Target, 3-oxoacyl-[acyl-carrier-protein] reductase FabG: MDFNGKHIVVTGASSGIGLVSAQMFAARGARVSMLARRRNVLDEAVSGIGANAVGFATDVGDKAQLEQALDDAAAHFGPIEGLFANAGLTGGFTPAVSFDPDVFEETIRVNLTSVFWAIQKVLPAMIEAKKGAILVTGSMGSKRGMAMNPAYVASKHGVLGLARAIAVEMAPHNIRCNCIIPGFIRTEALDRIPPEQQGKIEARIPQRRMGTSEELAEVAAFLLSDAASHVTGQDWAVDGGVLESIEV

Starting minibinder: MYSDEERERLFLEMNAHLEEMGNHEFLGIVNTHVVIESSQADENTFKRHVDQIIDYWLENILKPDLEK

Computed backbone of the complex, before any changes:
Amino acid sequence: MDFNGKHIVVTGASSGIGLVSAQMFAARGARVSMLARRRNVLDEAVSGIGANAVGFATDVGDKAQLEQALDDAAAHFGPIEGLFANAGLTGGFTPAVSFDPDVFEETIRVNLTSVFWAIQKVLPAMIEAKKGAILVTGSMGSKRGMAMNPAYVASKHGVLGLARAIAVEMAPHNIRCNCIIPGFIRTEALDRIPPEQQGKIEARIPQRRMGTSEELAEVAAFLLSDAASHVTGQDWAVDGGVLESIEV
Amino acid sequence: MYSDEERERLFLEMNAHLEEMGNHEFLGIVNTHVVIESSQADENTFKRHVDQIIDYWLENILKPDLEK
Repeated sequence: MDFNGKHIVVTGASSGIGLVSAQMFAARGARVSMLARRRNVLDEAVSGIGANAVGFATDVGDKAQLEQALDDAAAHFGPIEGLFANAGLTGGFTPAVSFDPDVFEETIRVNLTSVFWAIQKVLPAMIEAKKGAILVTGSMGSKRGMAMNPAYVASKHGVLGLARAIAVEMAPHNIRCNCIIPGFIRTEALDRIPPEQQGKIEARIPQRRMGTSEELAEVAAFLLSDAASHVTGQDWAVDGGVLESIEV
Repeated sequence: MYSDEERERLFLEMNAHLEEMGNHEFLGIVNTHVVIESSQADENTFKRHVDQIIDYWLENILKPDLEK
């Protein structure tokens, strides 16, 4: 109902937050174009959603592949009305003094440059329609530092600035652009961490529990929907209060 | 890439070793990466990141500690 057949593109859509969001958008009447690198994982994800989804195997770090996938998506479901630019790399785990510059550059390309490529590609149709919604995935690393991963932190800080620039410039065209900031979100990967360690993580969260991918997807759905028609240029944390807490 | 079973075992060994030696600062860095990164990338990309953490620990913390 909220999406009424709206064509939404989700990158990084074959697992995690992207997958759960794509599933929720489709369940709410969206037609969802799902972009991800791995064809087999993507095909399984698309099959689980059904006729309201289509998949395009894509490396967003390859400009030509990304643009082709977005053209194919528009050919399949019509003009792109929403974009959830969620694909990303984790960067690396190395002290800054010896951090591989090529890994730094690749992380910037995938986490930041590709987001601009996708936005630039979808904007002409949104401008013509005088309507559009863009959501980009930030991180708590968009607002804080993390030791041993300067590439990731730089890229995620950059995406906030990009979202704000697009939001301000595109507002007269009735195009909104926001950033969603995941906090500590429970995943299958985290379920493998020992319970004691999970407890230590949860103690750092004011709400005393990790969020769920569904809780994040609810905020993503709102920000991409017409219910958020006056919400633009924002960076909304879904973090149980972590970023607003003082820790000693 | 480590297999899922090897990754889980090595991750447990890393945590135990860091606790035993009292390296709470490095353990805090590891936990921050694991929690934040688990929601930011697809599962295979995240697994590669965990493998990088394990490899760093093996080469730069465990191996030097054992050679003392």

All structures here, and the binding outcomes drawn from them, are computed rather than measured.

## Round 1: positions 44 and 53

How does the binder fare with N44Y + I53W, both in its third helix?

Prediction: It ranks far lower than the starting design, which remains the baseline. Asn44 hydrogen-bonds to target Arg38, whereas Tyr44 only grazes target Arg37. Trp53 keeps the isoleucine's contact with target Phe93 and adds Met148, but binder Asn31 loses its hydrogen bond to target Gln197. Lost polar contacts or added bulk may be responsible, and neither mutation can be singled out.

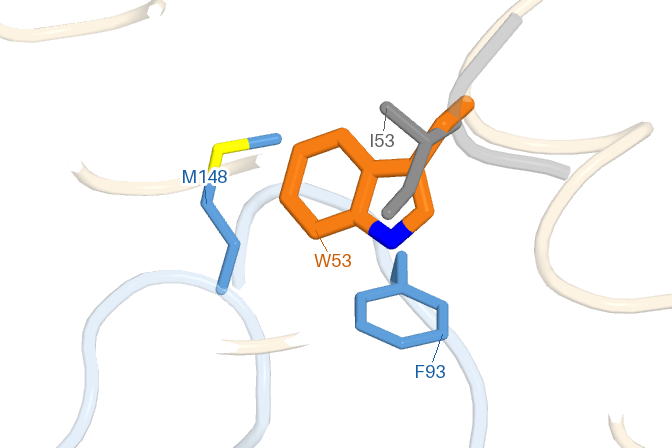
I53W beside target Phe93 and Met148, with the old side chain gray, the new one orange and target residues blue. The close-ups each come from a single predicted structure, whose polar contacts are dashed; the description keeps to bonds found in a majority of the models.

## Round 2: position 38

What does S38E do in the second helix?

Prediction: It causes a large predicted loss. Ser38 lies against target Leu190, and with glutamate the binder cannot be placed reliably. A longer, charged side chain probably fits poorly beside this nonpolar residue.

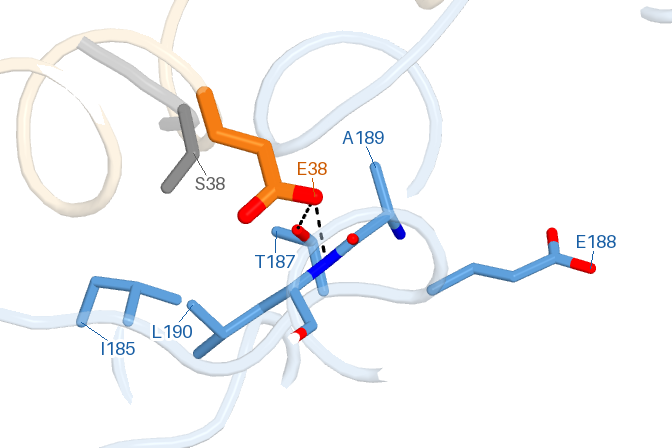
S38E near target Ile185, Thr187, Glu188, Ala189 and Leu190.

## Round 3: positions 33 and 56

Where does H33W + Y56R, spanning the second and third helices, rank?

Prediction: Far lower than the baseline. His33 touches target Phe93, Met146 and Asn149 and hydrogen-bonds to the Ala147 backbone, while Tyr56 covers target Phe93, Pro95 and Met148. The variant has no dependable binding geometry. Tryptophan may be too large, or arginine ill suited to a nonpolar patch, but the pair leaves this open.

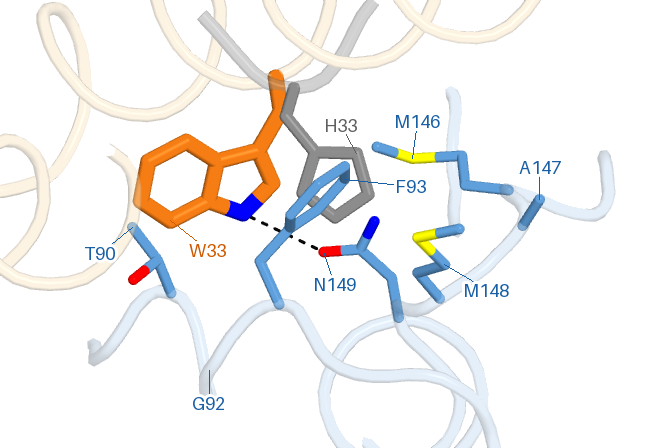
H33W among target Phe93, Met146, Ala147 and Asn149.

## Round 4: position 36

Does I36R, in the second helix, strengthen or weaken the modelled interaction?

Prediction: The modelled interaction gets much weaker. Ile36 nestles among target Met140, Met146 and Phe184, and the arginine variant yields no trustworthy complex. The likely reason is the cost of burying a long, charged group in a hydrophobic pocket.

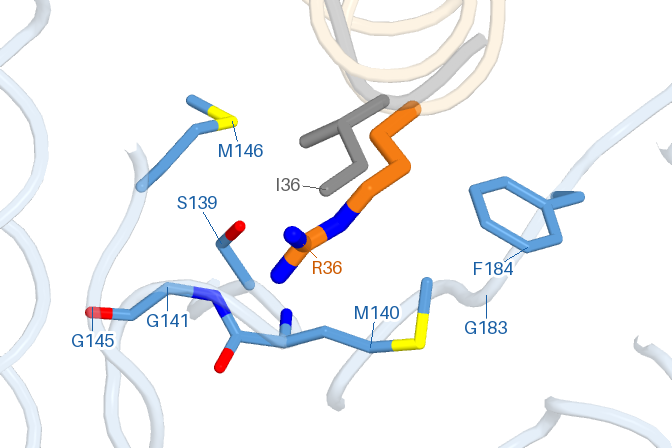
I36R with target Met140, Met146 and Phe184.

## Round 5: position 39

What follows from S39P, in the loop after the second helix?

Prediction: The design ranks lower. Ser39 rests against target Ile17 and Ile185; proline keeps the Ile185 contact and meets Ile17 through a backbone hydrogen bond instead. Next door, binder Gln40 gives up its hydrogen bond to target Tyr152 and engages Asn86 and Thr137. The rigid proline ring may be steering the loop into a less favorable shape.

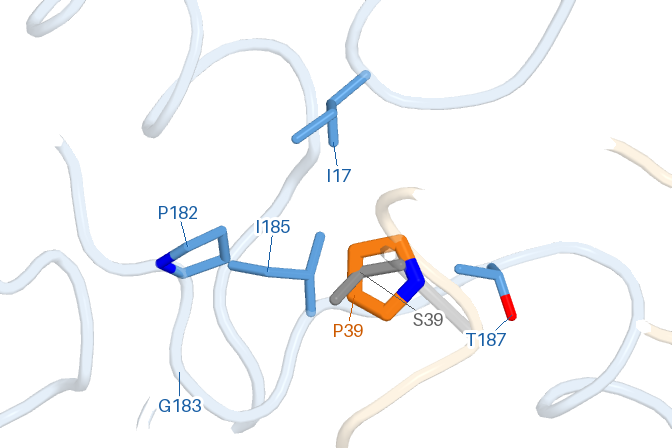
S39P near target Ile17, Pro182 and Ile185.

## Round 6: position 33

How does H33L, in the second helix, compare with the baseline?

Prediction: It is predicted to be strongly deleterious. Histidine combines contacts around target Phe93 and Met146 with a hydrogen bond to the Ala147 backbone. The leucine side chain cannot make that bond, and no convincing bound arrangement emerges. This suggests that hydrophobic contact alone is not enough here.

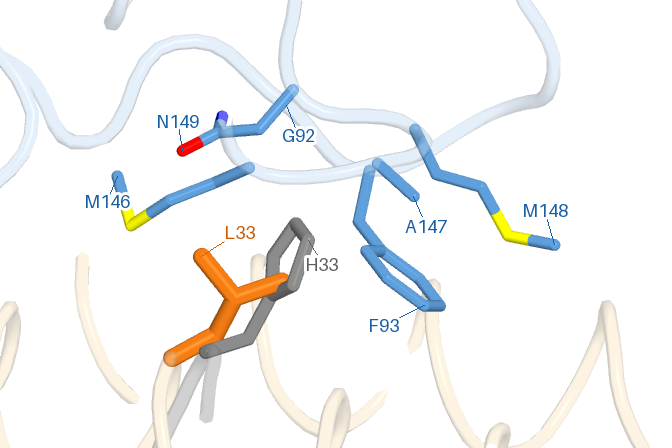
H33L beside target Phe93, Met146, Ala147 and Asn149.

## Round 7: position 37

What is the effect of E37F, late in the second helix?

Prediction: It brings a predicted gain and becomes the baseline. Glu37 touches target Thr90 and Tyr152 and hydrogen-bonds to Asn149. Phe37 gives up that bond but lies against all of these residues and target Met146 too. An aromatic ring plausibly fills this space better, without the cost of stripping water from a charge. Binder His49 also gains contact with target Phe93, and binder Ser39 and Gln40 form hydrogen bonds to the target backbone.

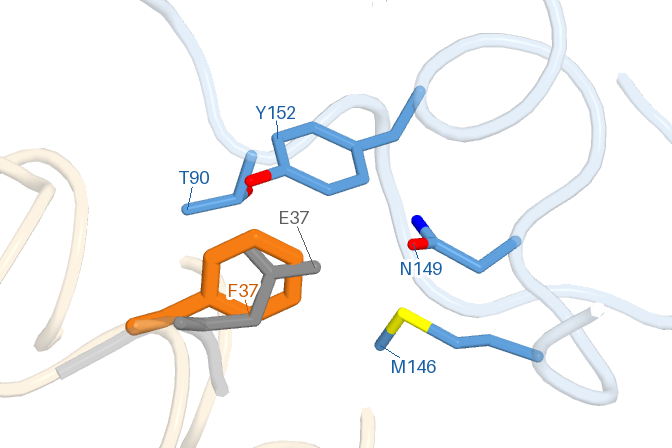
E37F among target Thr90, Met146, Asn149 and Tyr152.

## Round 8: positions 27 and 37

How does the new baseline respond to L27Q + F37Y in the second helix?

Prediction: The modelled interaction gets far weaker. Leu27 leans on target Gln197, whereas Gln27 only brushes Gln197 and Lys200. Tyr37 retains most of the ring's contacts and adds hydrogen bonds to target Asn149 and the Thr90 backbone. Elsewhere, binder Glu8 loses a salt bridge to target Arg192. These changes do not readily explain so large a drop, and either mutation could be responsible.

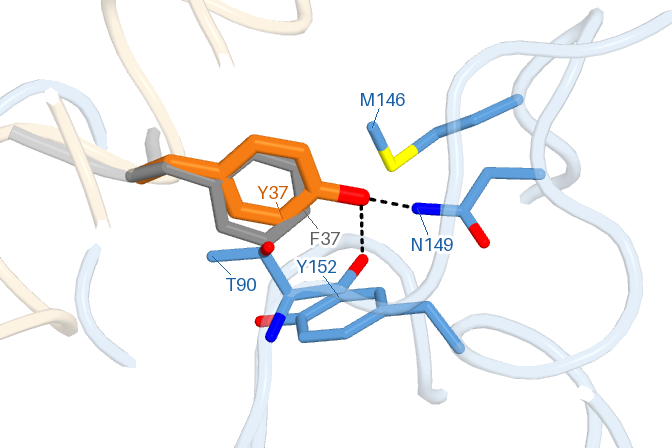
F37Y with target Thr90, Met146, Asn149 and Tyr152.

## Round 9: positions 35 and 56

What happens with V35Y + Y56I, in the second and third helices?

Prediction: The pair gives a large predicted loss. Val35 sits against target Phe184, Leu190 and Ile201, and tyrosine extends to Ile193, Gln198 and Met210 as well. Ile56 keeps target Phe93 but loses the contacts Tyr56 makes with Pro95 and Met148. Crowding at 35, poorer coverage at 56, or both could account for the result.

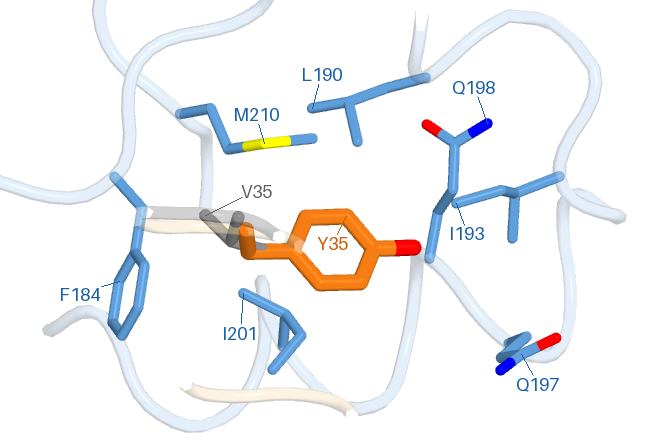
V35Y among target Phe184, Leu190, Ile193, Ile201 and Met210.

## Round 10: position 37

Where does F37N, which puts a small amide in the second helix, rank?

Prediction: Lower than the baseline. Phe37 reaches target Thr90, Met146, Asn149 and Tyr152, but Asn37 reaches only Thr90. The shorter, polar side chain probably leaves the space underfilled, consistent with round 7.

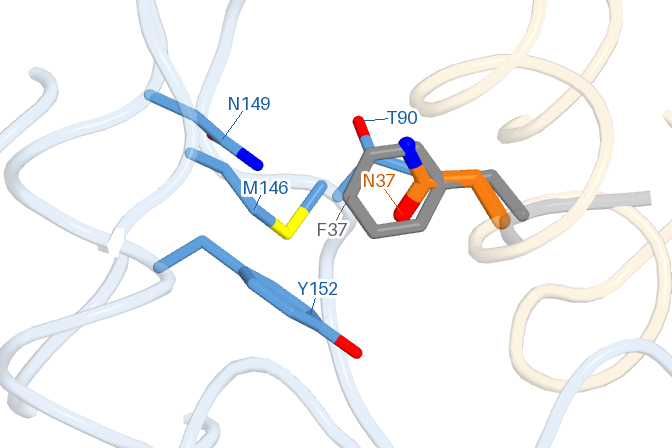
F37N beside target Thr90, Met146, Asn149 and Tyr152.

## Round 11: position 31

Does N31L, midway along the second helix, change the ranking?

Prediction: The design ranks higher, and Leu31 joins Phe37 in the baseline. Asn31 hydrogen-bonds to target Gln197 and touches Ile201. Leucine loses the bond but stays against both residues and adds target Ile193. A nonpolar side chain seems a better match for these isoleucines. Binder Asn15 and Ser38 also pick up contacts with target Gln197 and Leu190, respectively.

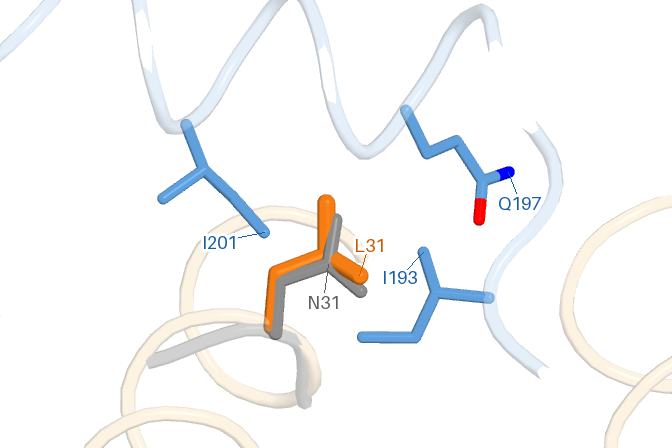
N31L with target Ile193, Gln197 and Ile201.

## Round 12: position 32

What does T32I do one residue further along?

Prediction: It is predicted to be neutral and is not kept. Thr32 only skims target Met146 and Phe184, and Ile32 only skims Met146. Neither appears buried enough for the extra hydrophobicity to matter.

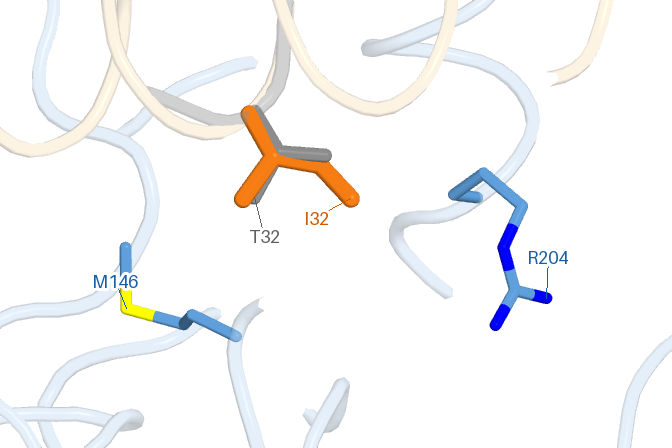
T32I near target Met146 and Arg204.

## Round 13: position 33

How does the design fare with H33R in the second helix?

Prediction: It ranks about level with the baseline, so His33 stays. Arginine loses the histidine's contacts with target Phe93 and Asn149 but keeps Met146 and the hydrogen bond to the Ala147 backbone. Set beside the leucine result, this suggests that hydrogen bonding matters more here than having a ring.

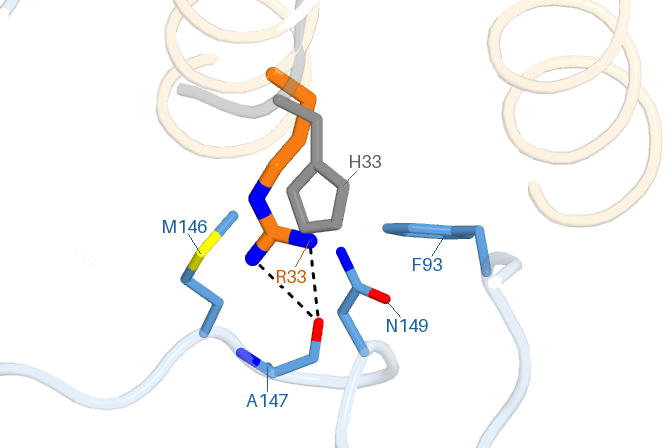
H33R among target Phe93, Met146, Ala147 and Asn149.

## Round 14: positions 24 and 45

What comes of H24E + T45D, which adds acidic residues to the second and third helices?

Prediction: The modelled interaction gets stronger, and both mutations enter the baseline. His24 has no consistent partner, whereas Glu24 forms a salt bridge with target Lys200, which binder Glu19 relinquishes. Thr45 only grazes target Thr90; Asp45 hydrogen-bonds to its backbone and lies against target Leu89. Binder Leu12 loses contact with target Pro194. Either new polar interaction could help, but their contributions cannot be separated.

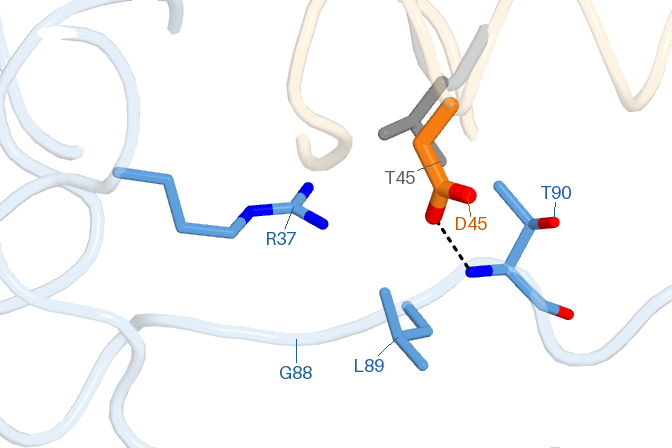
T45D beside target Arg37, Gly88, Leu89 and Thr90.

## Round 15: position 56

How does Y56H, in the third helix, compare with this baseline?

Prediction: The modelled interaction is essentially unchanged, and Tyr56 is retained. Histidine still meets target Phe93 and Pro95, losing only the tyrosine's contact with Met148. A smaller flat ring apparently covers enough of this patch.

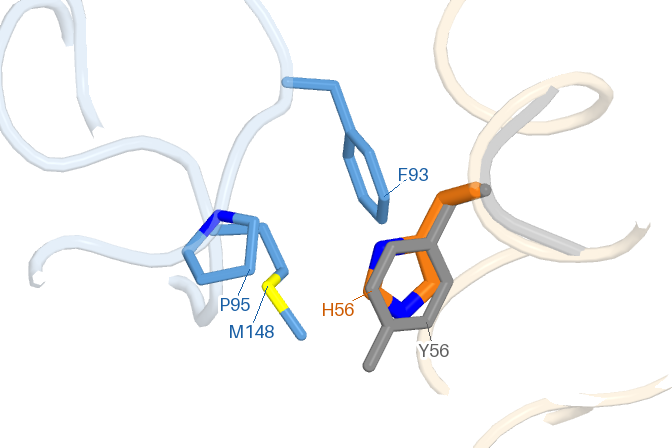
Y56H with target Phe93, Pro95 and Met148.

## Round 16: position 26

What is the effect of F26L, early in the second helix?

Prediction: There is no clear predicted gain or loss, and the baseline stands. Phe26 touches target Phe93, while Leu26 finds no lasting partner. That contact may be dispensable, or offset by gains elsewhere: binder Leu12 returns to target Pro194, and binder Asp45 forms a salt bridge with target Arg37.

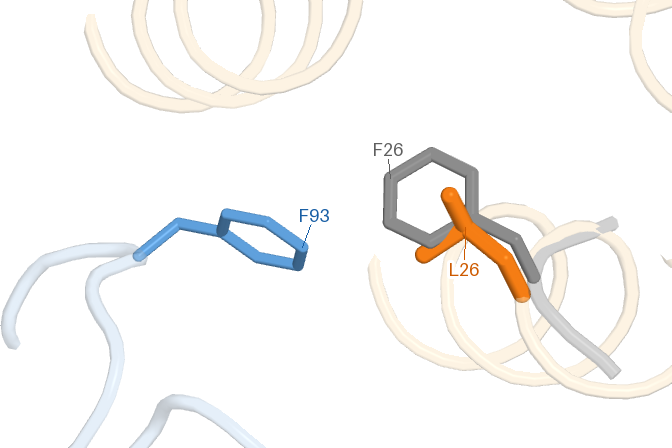
F26L beside target Phe93.

## Round 17: position 32

What does T32I do now that the binder carries Glu24 and Asp45?

Prediction: It again ranks about the same and is not adopted. In this baseline Thr32 hydrogen-bonds to target Arg204, and isoleucine exchanges that bond for glancing contacts with target Met146 and Ile201. The bond therefore seems to offer little net advantage.

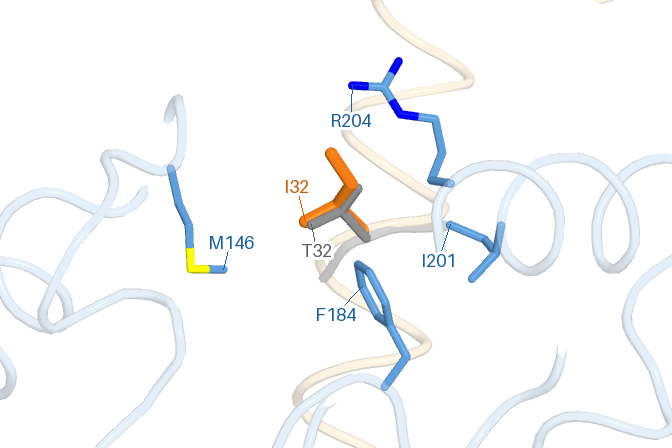
T32I near target Met146, Phe184, Ile201 and Arg204.

## Round 18: positions 33 and 44

How does H33Q + N44D, in the second and third helices, fare?

Prediction: The pair is predicted to be neutral, leaving the baseline unchanged. Gln33 keeps target Phe93 and hydrogen-bonds to Asn149, but lacks the histidine's links to Met146 and Ala147. Asp44 turns the asparagine's faint contact with target Arg38 into a salt bridge. Both mutations may be harmless, or their effects may cancel.

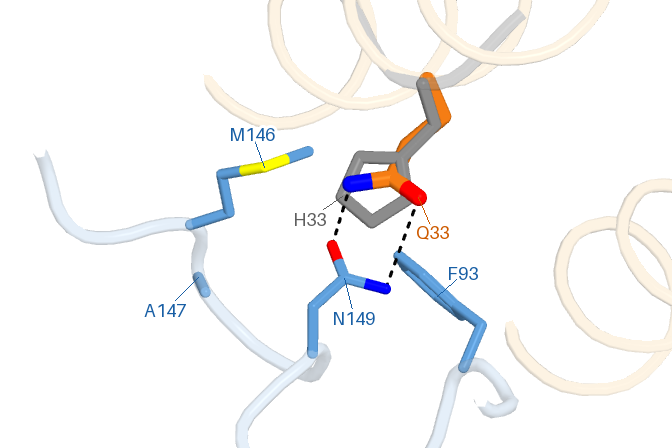
H33Q among target Phe93, Met146, Ala147 and Asn149.

## What the predictions favor

The best design carries H24E + N31L + E37F + T45D. It ranks far higher than the start, and its interface is predicted with confidence.

Its sequence: MYSDEERERLFLEMNAHLEEMGNEEFLGIVLTHVVIFSSQADENDFKRHVDQIIDYWLENILKPDLEK

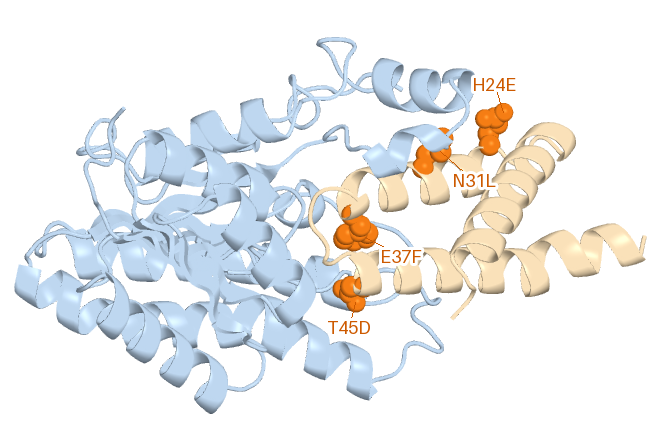
The whole final complex, with the target pale blue, the binder pale orange and side chains that differ from the start as orange spheres.

Against FabG, the predictions favor a hydrophobic face on the binder's second helix. Leu31 meets target Ile193 and Ile201, Val35 meets Phe184 and Leu190, and Ile36 meets Met140 and Met146. Binder Phe37, beside target Thr90 and Tyr152, outranks both glutamate and asparagine. Within this face, position 33 appears to need a polar hydrogen-bond donor, with histidine and arginine performing similarly.

Around that core, the favored binder keeps serines at 38 and 39 and a flat ring, tyrosine or histidine, at 56 against target Phe93 and Pro95. Acidic residues at 24 and 45, facing target Lys200 and the Thr90 backbone, are favored as a pair. Binder positions 26 and 32 tolerate the substitutions tried.

The predictions argue against arginine at 36, glutamate at 38, leucine at 33 and, less severely, proline at 39. N44Y + I53W, H33W + Y56R, L27Q + F37Y and V35Y + Y56I are disfavored as combinations. Several of these add contacts yet rank far lower, so extra bulk or hydrogen bonds alone do not promise a predicted gain.